Design review of a minibinder for an Amblyomma lipocalin

The surface this binder covers is a stretch of beta strands and adjoining loops, where hydrophobic side chains lie among polar groups and exposed backbone. It belongs to a lipocalin/cytosolic fatty-acid binding domain-containing protein from Amblyomma ticks. All structures and effects on binding here are computed, judged from predicted interfaces rather than measured.

Target sequence: MIFNLGLCLCAIATAVGADDITDLGWEFLDIREMVKSNERLVVDKRTHSTHTHFRCQSALKMEDLGNLKYKYNLKARNGTAPSAPYVSGNVNVQLEEIKGKSGKYMATYTDQANTEFSLFLMNKDKDGKCFVIFVEKSNGQTGCELLVTTSALQTEIPSDCQVFYSRSCRGGSVQLYEKTCKYD

Starting binder, a helical design of 64 residues: MTEEEKQVAFNALMALDNGHLPSPEGAALAVRLILEQGQPEEARKFLEGWLKAFRERLREEAEQ

Here is the predicted structure of the unmutated complex.
Amino acid sequence: MIFNLGLCLCAIATAVGADDITDLGWEFLDIREMVKSNERLVVDKRTHSTHTHFRCQSALKMEDLGNLKYKYNLKARNGTAPSAPYVSGNVNVQLEEIKGKSGKYMATYTDQANTEFSLFLMNKDKDGKCFVIFVEKSNGQTGCELLVTTSALQTEIPSDCQVFYSRSCRGGSVQLYEKTCKYD
Amino acid sequence: MTEEEKQVAFNALMALDNGHLPSPEGAALAVRLILEQGQPEEARKFLEGWLKAFRERLREEAEQ
């Protein structure tokens, strides 16, 4: 089942959904490794919804609600101008064990349009400063996001995540993080 | 706006950004939020994006 080095990089680049990735023998990481972070997680870039005019997208864990449920505050700048105002809102994120994968978790949340988002951890650095997630939307769209802690933004994004993202998350990316981003 | 209305507006903003069609109520609250933030051009862009998505939904239904 674990069969991943060269195959995983190429195969992930061609995948259309989480089931396709696991059918190719790739094993997701445990998203609890990302959720345990108490830092703001900034989306550096993503390969889905790339025509967005939002910038500075981030998520901050606000509360542990019990039963593997967490309240997160999502925040983004509504516009490409550095002076554009920010919008924010809370979502409830539920962790669930990945079917057929003992001890590994994924995350879900639902938007107002009853669209479900499924998030799978693909890669991280050893210190938990960066993460690459696979996003699956119930409308059939998929893509990757590169997430970075605010502390790691003060230095260089770890090469583990940069290399993984560039090799495994094919397609156009939109750069969401800018040095003008403000997080309070 | 109440905090509940701001949450509905935020959800609509994110839904449209993700390629989903938020409800007309959510879209109206999103426009209201953006206008209250002093961003009339962004409100117009949101509304035009919502209308485009709505028209695409109607065309898809007509092609059934």

Each mutant is compared with the reference, the best design up to that point, which is initially the starting binder.

After p.Gln39Ile, the binder is predicted to hold the target far more loosely than the reference does. Binder Gln39 sits in a loop against target Pro85, and with isoleucine the complex cannot be placed reliably. The loop may tolerate a branched, nonpolar side chain poorly, though the contacts do not establish why.

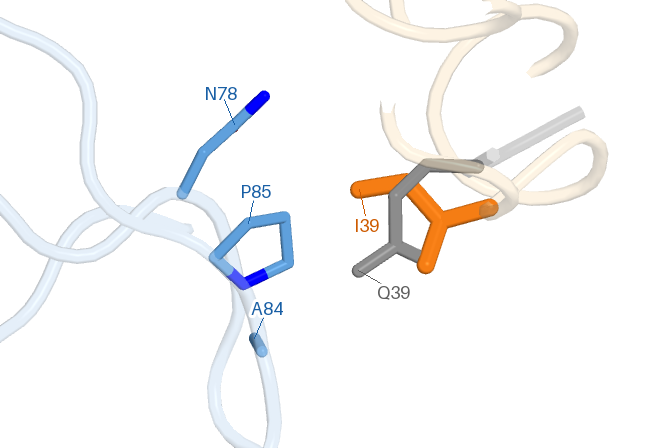
The p.Gln39Ile site near target Asn78, Ala84 and Pro85, with the old side chain gray, the new one orange and target residues blue. Dashes in these pictures mark polar contacts in a single prediction; the text follows the consensus of the predictions, so the two can differ.

Bearing p.Met14Asp, the binder is expected to bind much less strongly. Met14, on its first helix, rests against target Phe54, while the mutant has no dependable binding position. A short, charged side chain is probably a poor substitute for methionine beside an aromatic ring.

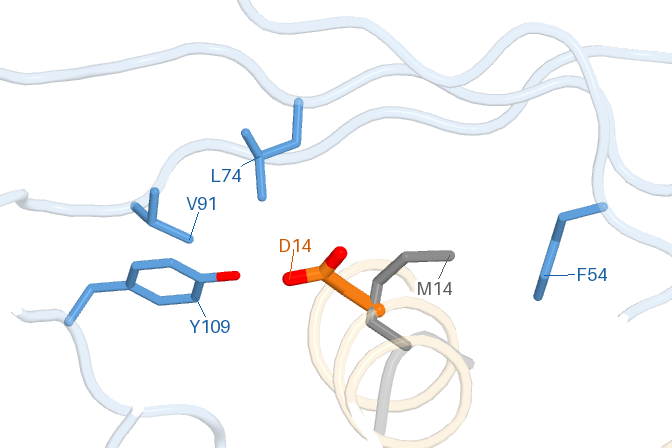
The p.Met14Asp mutant laid onto the reference pose, with target Phe54, Leu74, Val91 and Tyr109.

Applied to the reference, p.Asn11His is predicted to favor binding. Asn11, on the first helix, lies against target Gln112. Histidine keeps that contact and adds a hydrogen bond to the backbone of target Asn90, which plausibly explains the gain. Elsewhere, binder Lys45 meets target His53, and binder Gln7 stops packing against Asn90. This mutant becomes the reference.

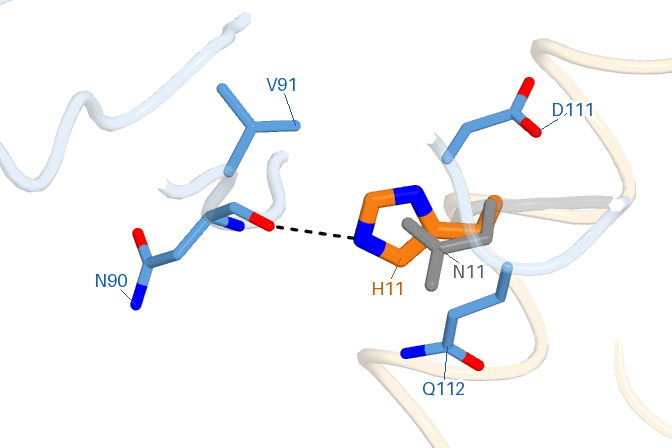
The p.Asn11His site with target Asn90, Val91, Asp111 and Gln112.

The short version for p.Ala15Leu: likely much worse binding. Ala15, also on the first helix, only grazes target Asp111 and Ala113, whereas leucine presses against both and against Gln112. Binder Asn18 gains a hydrogen bond to target Ser49 but loses its bond to Lys137 and its packing on Phe117, and binder Asp17 loses its bond to Ser49. The extra bulk appears to unsettle the end of the helix.

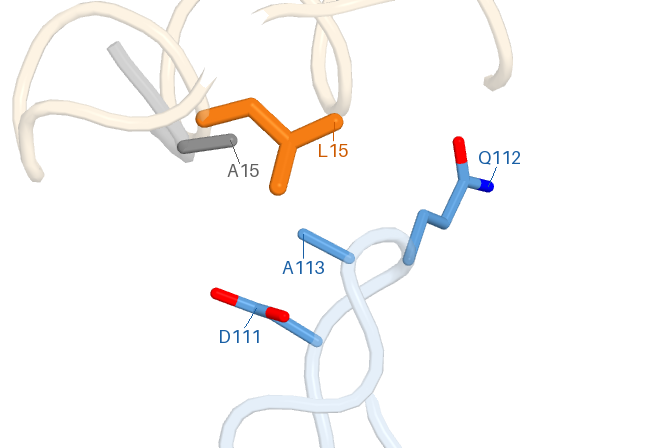
The p.Ala15Leu site with target Asp111, Gln112 and Ala113.

After p.His11Pro, the modelled grip is far looser than that of the reference. His11 bonds to the backbone of target Asn90 and touches Gln112, but with proline no credible arrangement emerges. Proline cannot donate that hydrogen bond and probably distorts the helix too.

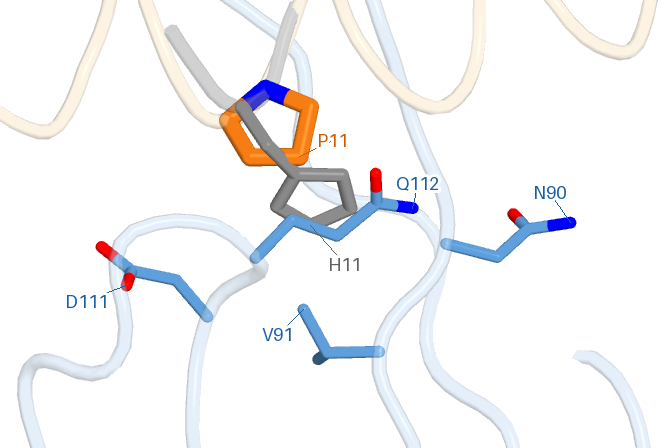
The p.His11Pro site with target Asn90, Val91, Asp111 and Gln112.

With p.Gln7Arg, predicted binding is much weaker. Gln7, early in the first helix, lies over target Gly89 and hydrogen-bonds to the backbone of Asn90. The mutant's placement is uncertain, perhaps because arginine is too long for this close approach to a strand.

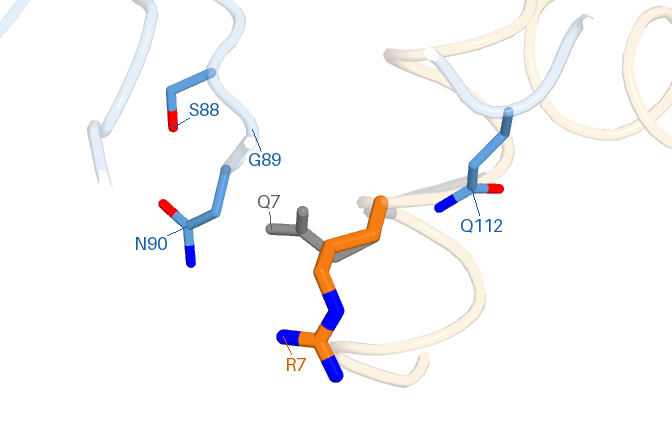
The p.Gln7Arg mutant laid onto the reference pose, with target Ser88, Gly89, Asn90 and Gln112.

In the reference, p.His20Tyr is computed to favor binding. His20, in the loop after the first helix, touches and hydrogen-bonds to target Thr115 and Asn139. Tyrosine gives up those bonds but keeps the packing, reaches Lys137, and bonds to both the side chain and backbone of Ser138. Binder Asn18 also gains a backbone bond to Asn139. A larger ring with a polar tip seems to suit this edge of the site, and the replacement is carried forward.

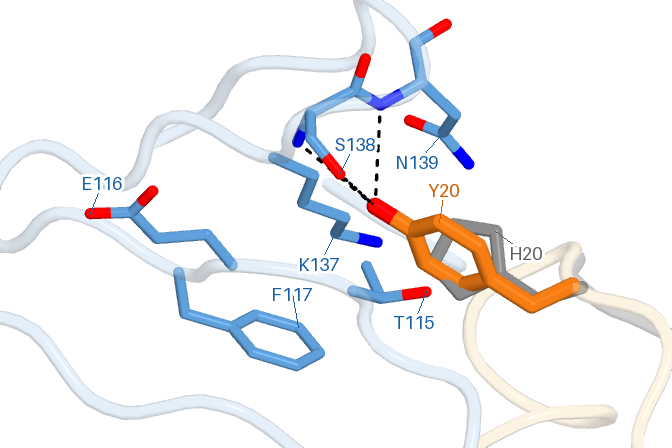
The p.His20Tyr site with target Thr115, Lys137, Ser138, Asn139 and their neighbors.

For p.Gln7Glu, the short version is likely no change. Glutamate, like glutamine, lies over target Gly89 and bonds to the backbone of Asn90. Their nearly identical shapes suggest that reach matters here and that negative charge is tolerated. The reference keeps Gln7.

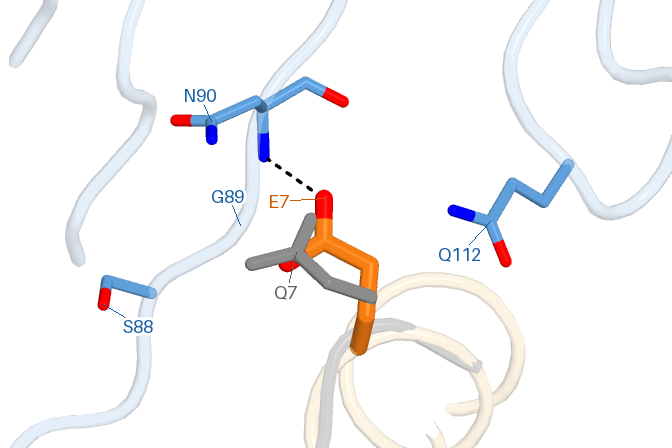
The p.Gln7Glu site with target Ser88, Gly89, Asn90 and Gln112.

After p.Glu42Leu, the binder is expected to hold on about as tightly as the reference does. Glu42, on the third helix, now just skims target His53, Asn78 and Gly79. Leucine packs against His53 and Asn78, but nonpolar contact with these polar loop residues apparently adds little. Glu42 stays.

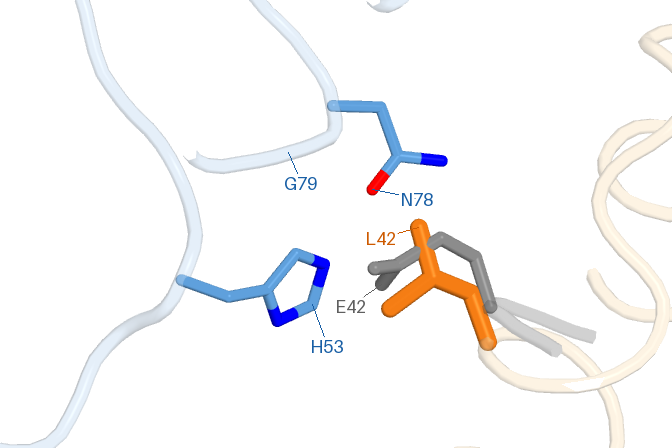
The p.Glu42Leu site with target His53, Asn78 and Gly79.

Bearing p.Lys45Arg, the binder is predicted to bind more strongly. Lys45, on the third helix, leans on target His53, and arginine adds a hydrogen bond to that contact. Binder Gln39 also picks up a bond to the backbone of target Asn78. Arginine's broad, flat end may fit the histidine ring better. This mutant is the new reference.

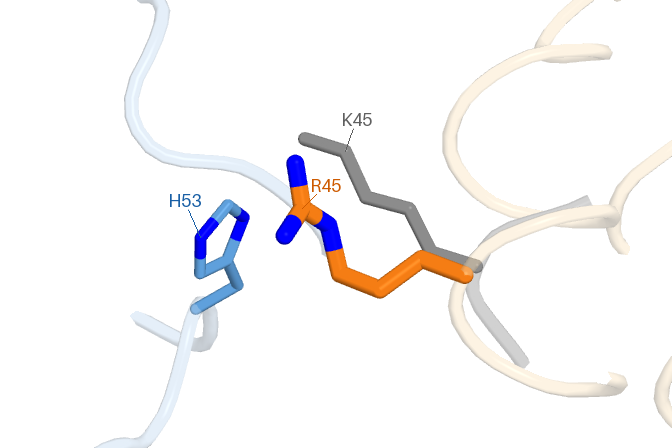
The p.Lys45Arg site with target His53.

Applied to the reference, p.Phe10Trp disfavors binding in the prediction. Phe10, on the first helix, covers target Leu74, Val87, Ser88 and Gly89. Tryptophan retains all of these and reaches Val91, so lost contacts do not explain the decline. Phenylalanine may already fill the available space.

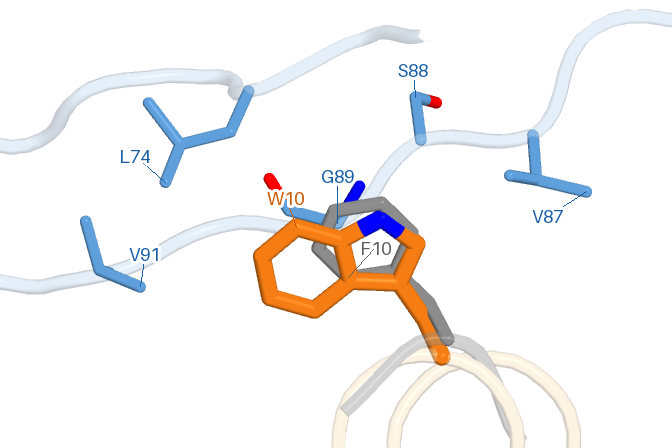
The p.Phe10Trp site with target Leu74, Val87, Ser88, Gly89 and Val91.

The short version for p.Gln7Arg, this time in the updated reference: likely much worse binding. Arginine abandons glutamine's contacts with target Gly89 and the Asn90 backbone, and merely brushes Gln112. Binder Gln37 also loses its bond to the backbone of target Tyr86. Since glutamate is tolerated, arginine's length or positive charge is the probable obstacle.

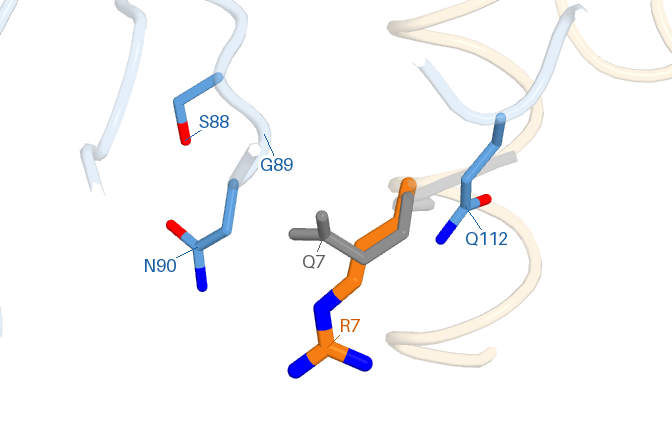
The p.Gln7Arg site with target Ser88, Gly89, Asn90 and Gln112.

After p.Ala12Leu, the binder's predicted hold is far looser than that of the reference. Ala12, on the first helix, hardly reaches target Ala113, yet the mutant finds no convincing seat. So faint a contact does not explain the loss, and leucine may instead disturb the binder's own packing.

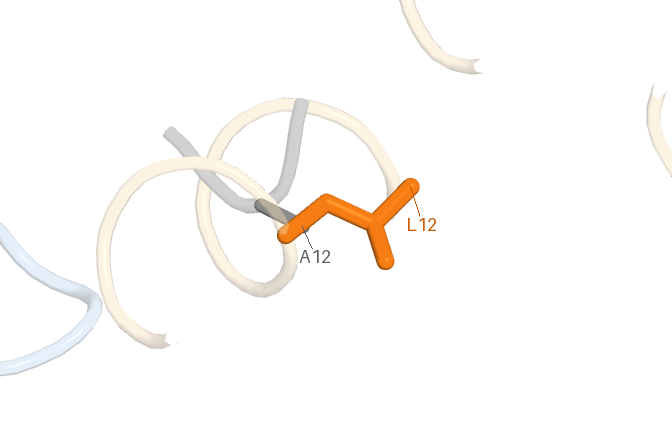
The p.Ala12Leu mutant laid onto the reference pose, with no target residue close enough to draw.

Carrying p.Met14Ser, the binder is modelled as binding much less strongly. Where methionine packs against target Phe54, serine makes only glancing contact with it and Asp111, and binder Leu13 leaves Phe54 too. Together with the aspartate result, this suggests that position 14 needs hydrophobic bulk, and that removing the charge is not enough.

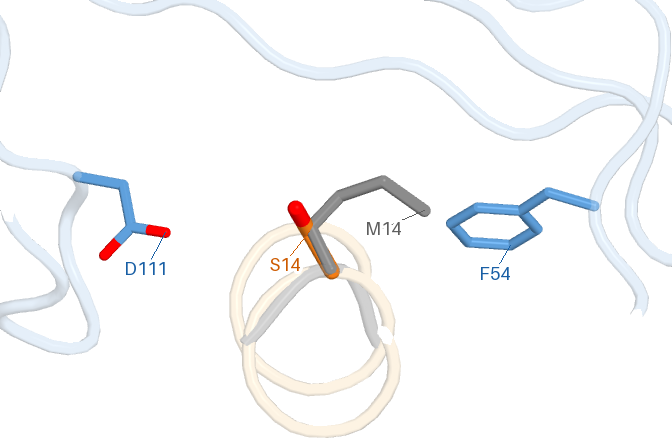
The p.Met14Ser site with target Phe54 and Asp111.

Introduced into the reference, p.Gln37Arg is predicted to disfavor binding strongly. Gln37, on the second helix, rests on target Pro85 and bonds to the backbone of Tyr86. In the mutant the binder shifts, arginine is left with a faint contact to target Trp26, and binder Leu13 and Met14 come off Phe54. Glutamine's backbone bond probably helps fix the binder's orientation.

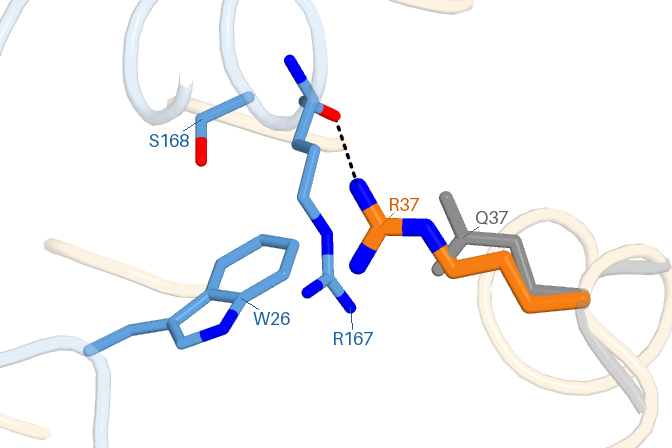
The p.Gln37Arg site with the old binder laid onto the new pose, showing target Trp26, Arg167 and Ser168.

For p.Gly19Gln, the short version is likely worse binding. Gly19, in the loop after the first helix, bonds through its backbone to target Asn139. Glutamine preserves this and adds packing and a hydrogen bond with Gln141, so the contacts leave the result unexplained. The turn may need a backbone shape that glycine adopts more easily.

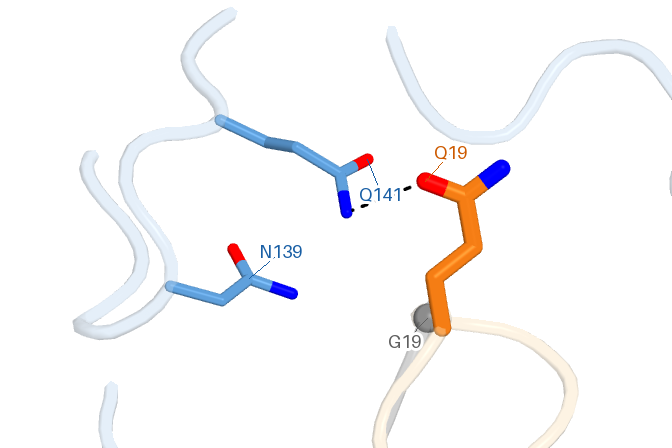
The p.Gly19Gln site with target Asn139 and Gln141.

After p.Arg45Tyr, the binder is expected to hold the target about as tightly as the reference does. Tyrosine keeps arginine's packing on target His53 without the hydrogen bond. Binder Glu42 gains contact with His53, while binder Leu13 loses Phe54. A flat group against the histidine may matter more than the bond itself. The reference keeps Arg45.

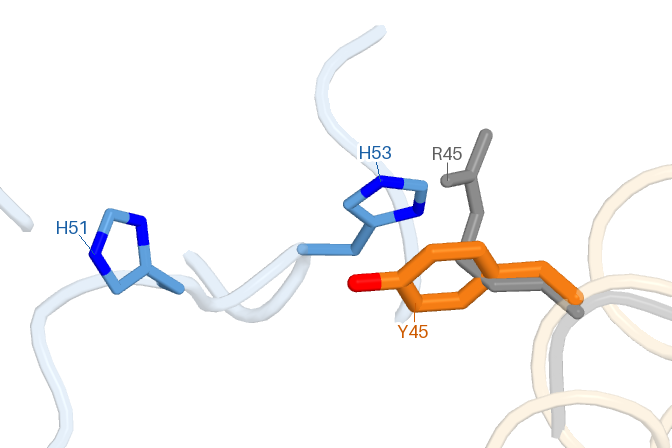
The p.Arg45Tyr site with target His51 and His53.

The best design overall is p.Asn11His/p.His20Tyr/p.Lys45Arg. It is predicted to bind far better than the starting binder, with a confidently modelled interface.

Final sequence: MTEEEKQVAFHALMALDNGYLPSPEGAALAVRLILEQGQPEEARRFLEGWLKAFRERLREEAEQ

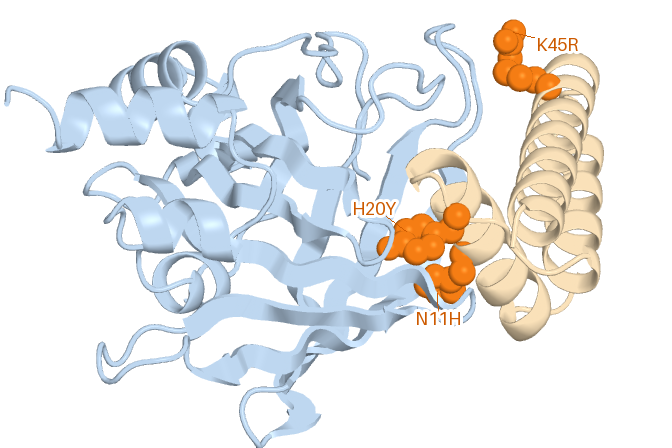
The final complex, with the target pale blue, the binder pale orange and side chains that differ from the start as orange spheres.

The predictions favor a hydrophobic center on the binder's first helix, with Phe10 over target Leu74 and Val87 to Gly89, and Met14 against Phe54. Binder Leu13 also lies on this patch, and binder Asp17 forms a salt bridge with target Arg46, though neither has been varied. Around that center, they favor polar side chains that reach the target's backbone: glutamine or glutamate at binder position 7 and histidine at 11 for Asn90, and glutamine at 37 for Tyr86 and at 39 for Asn78. At the edges, they favor tyrosine at 20 beside target Ser138, and arginine or tyrosine at 45 against His53.

They weigh against short polar residues at binder position 14, arginine at 7 or 37, proline at 11 and isoleucine at 39. They also discourage enlarging Phe10, Ala12, Ala15 or Gly19, since on this surface added contact often comes without better predicted binding.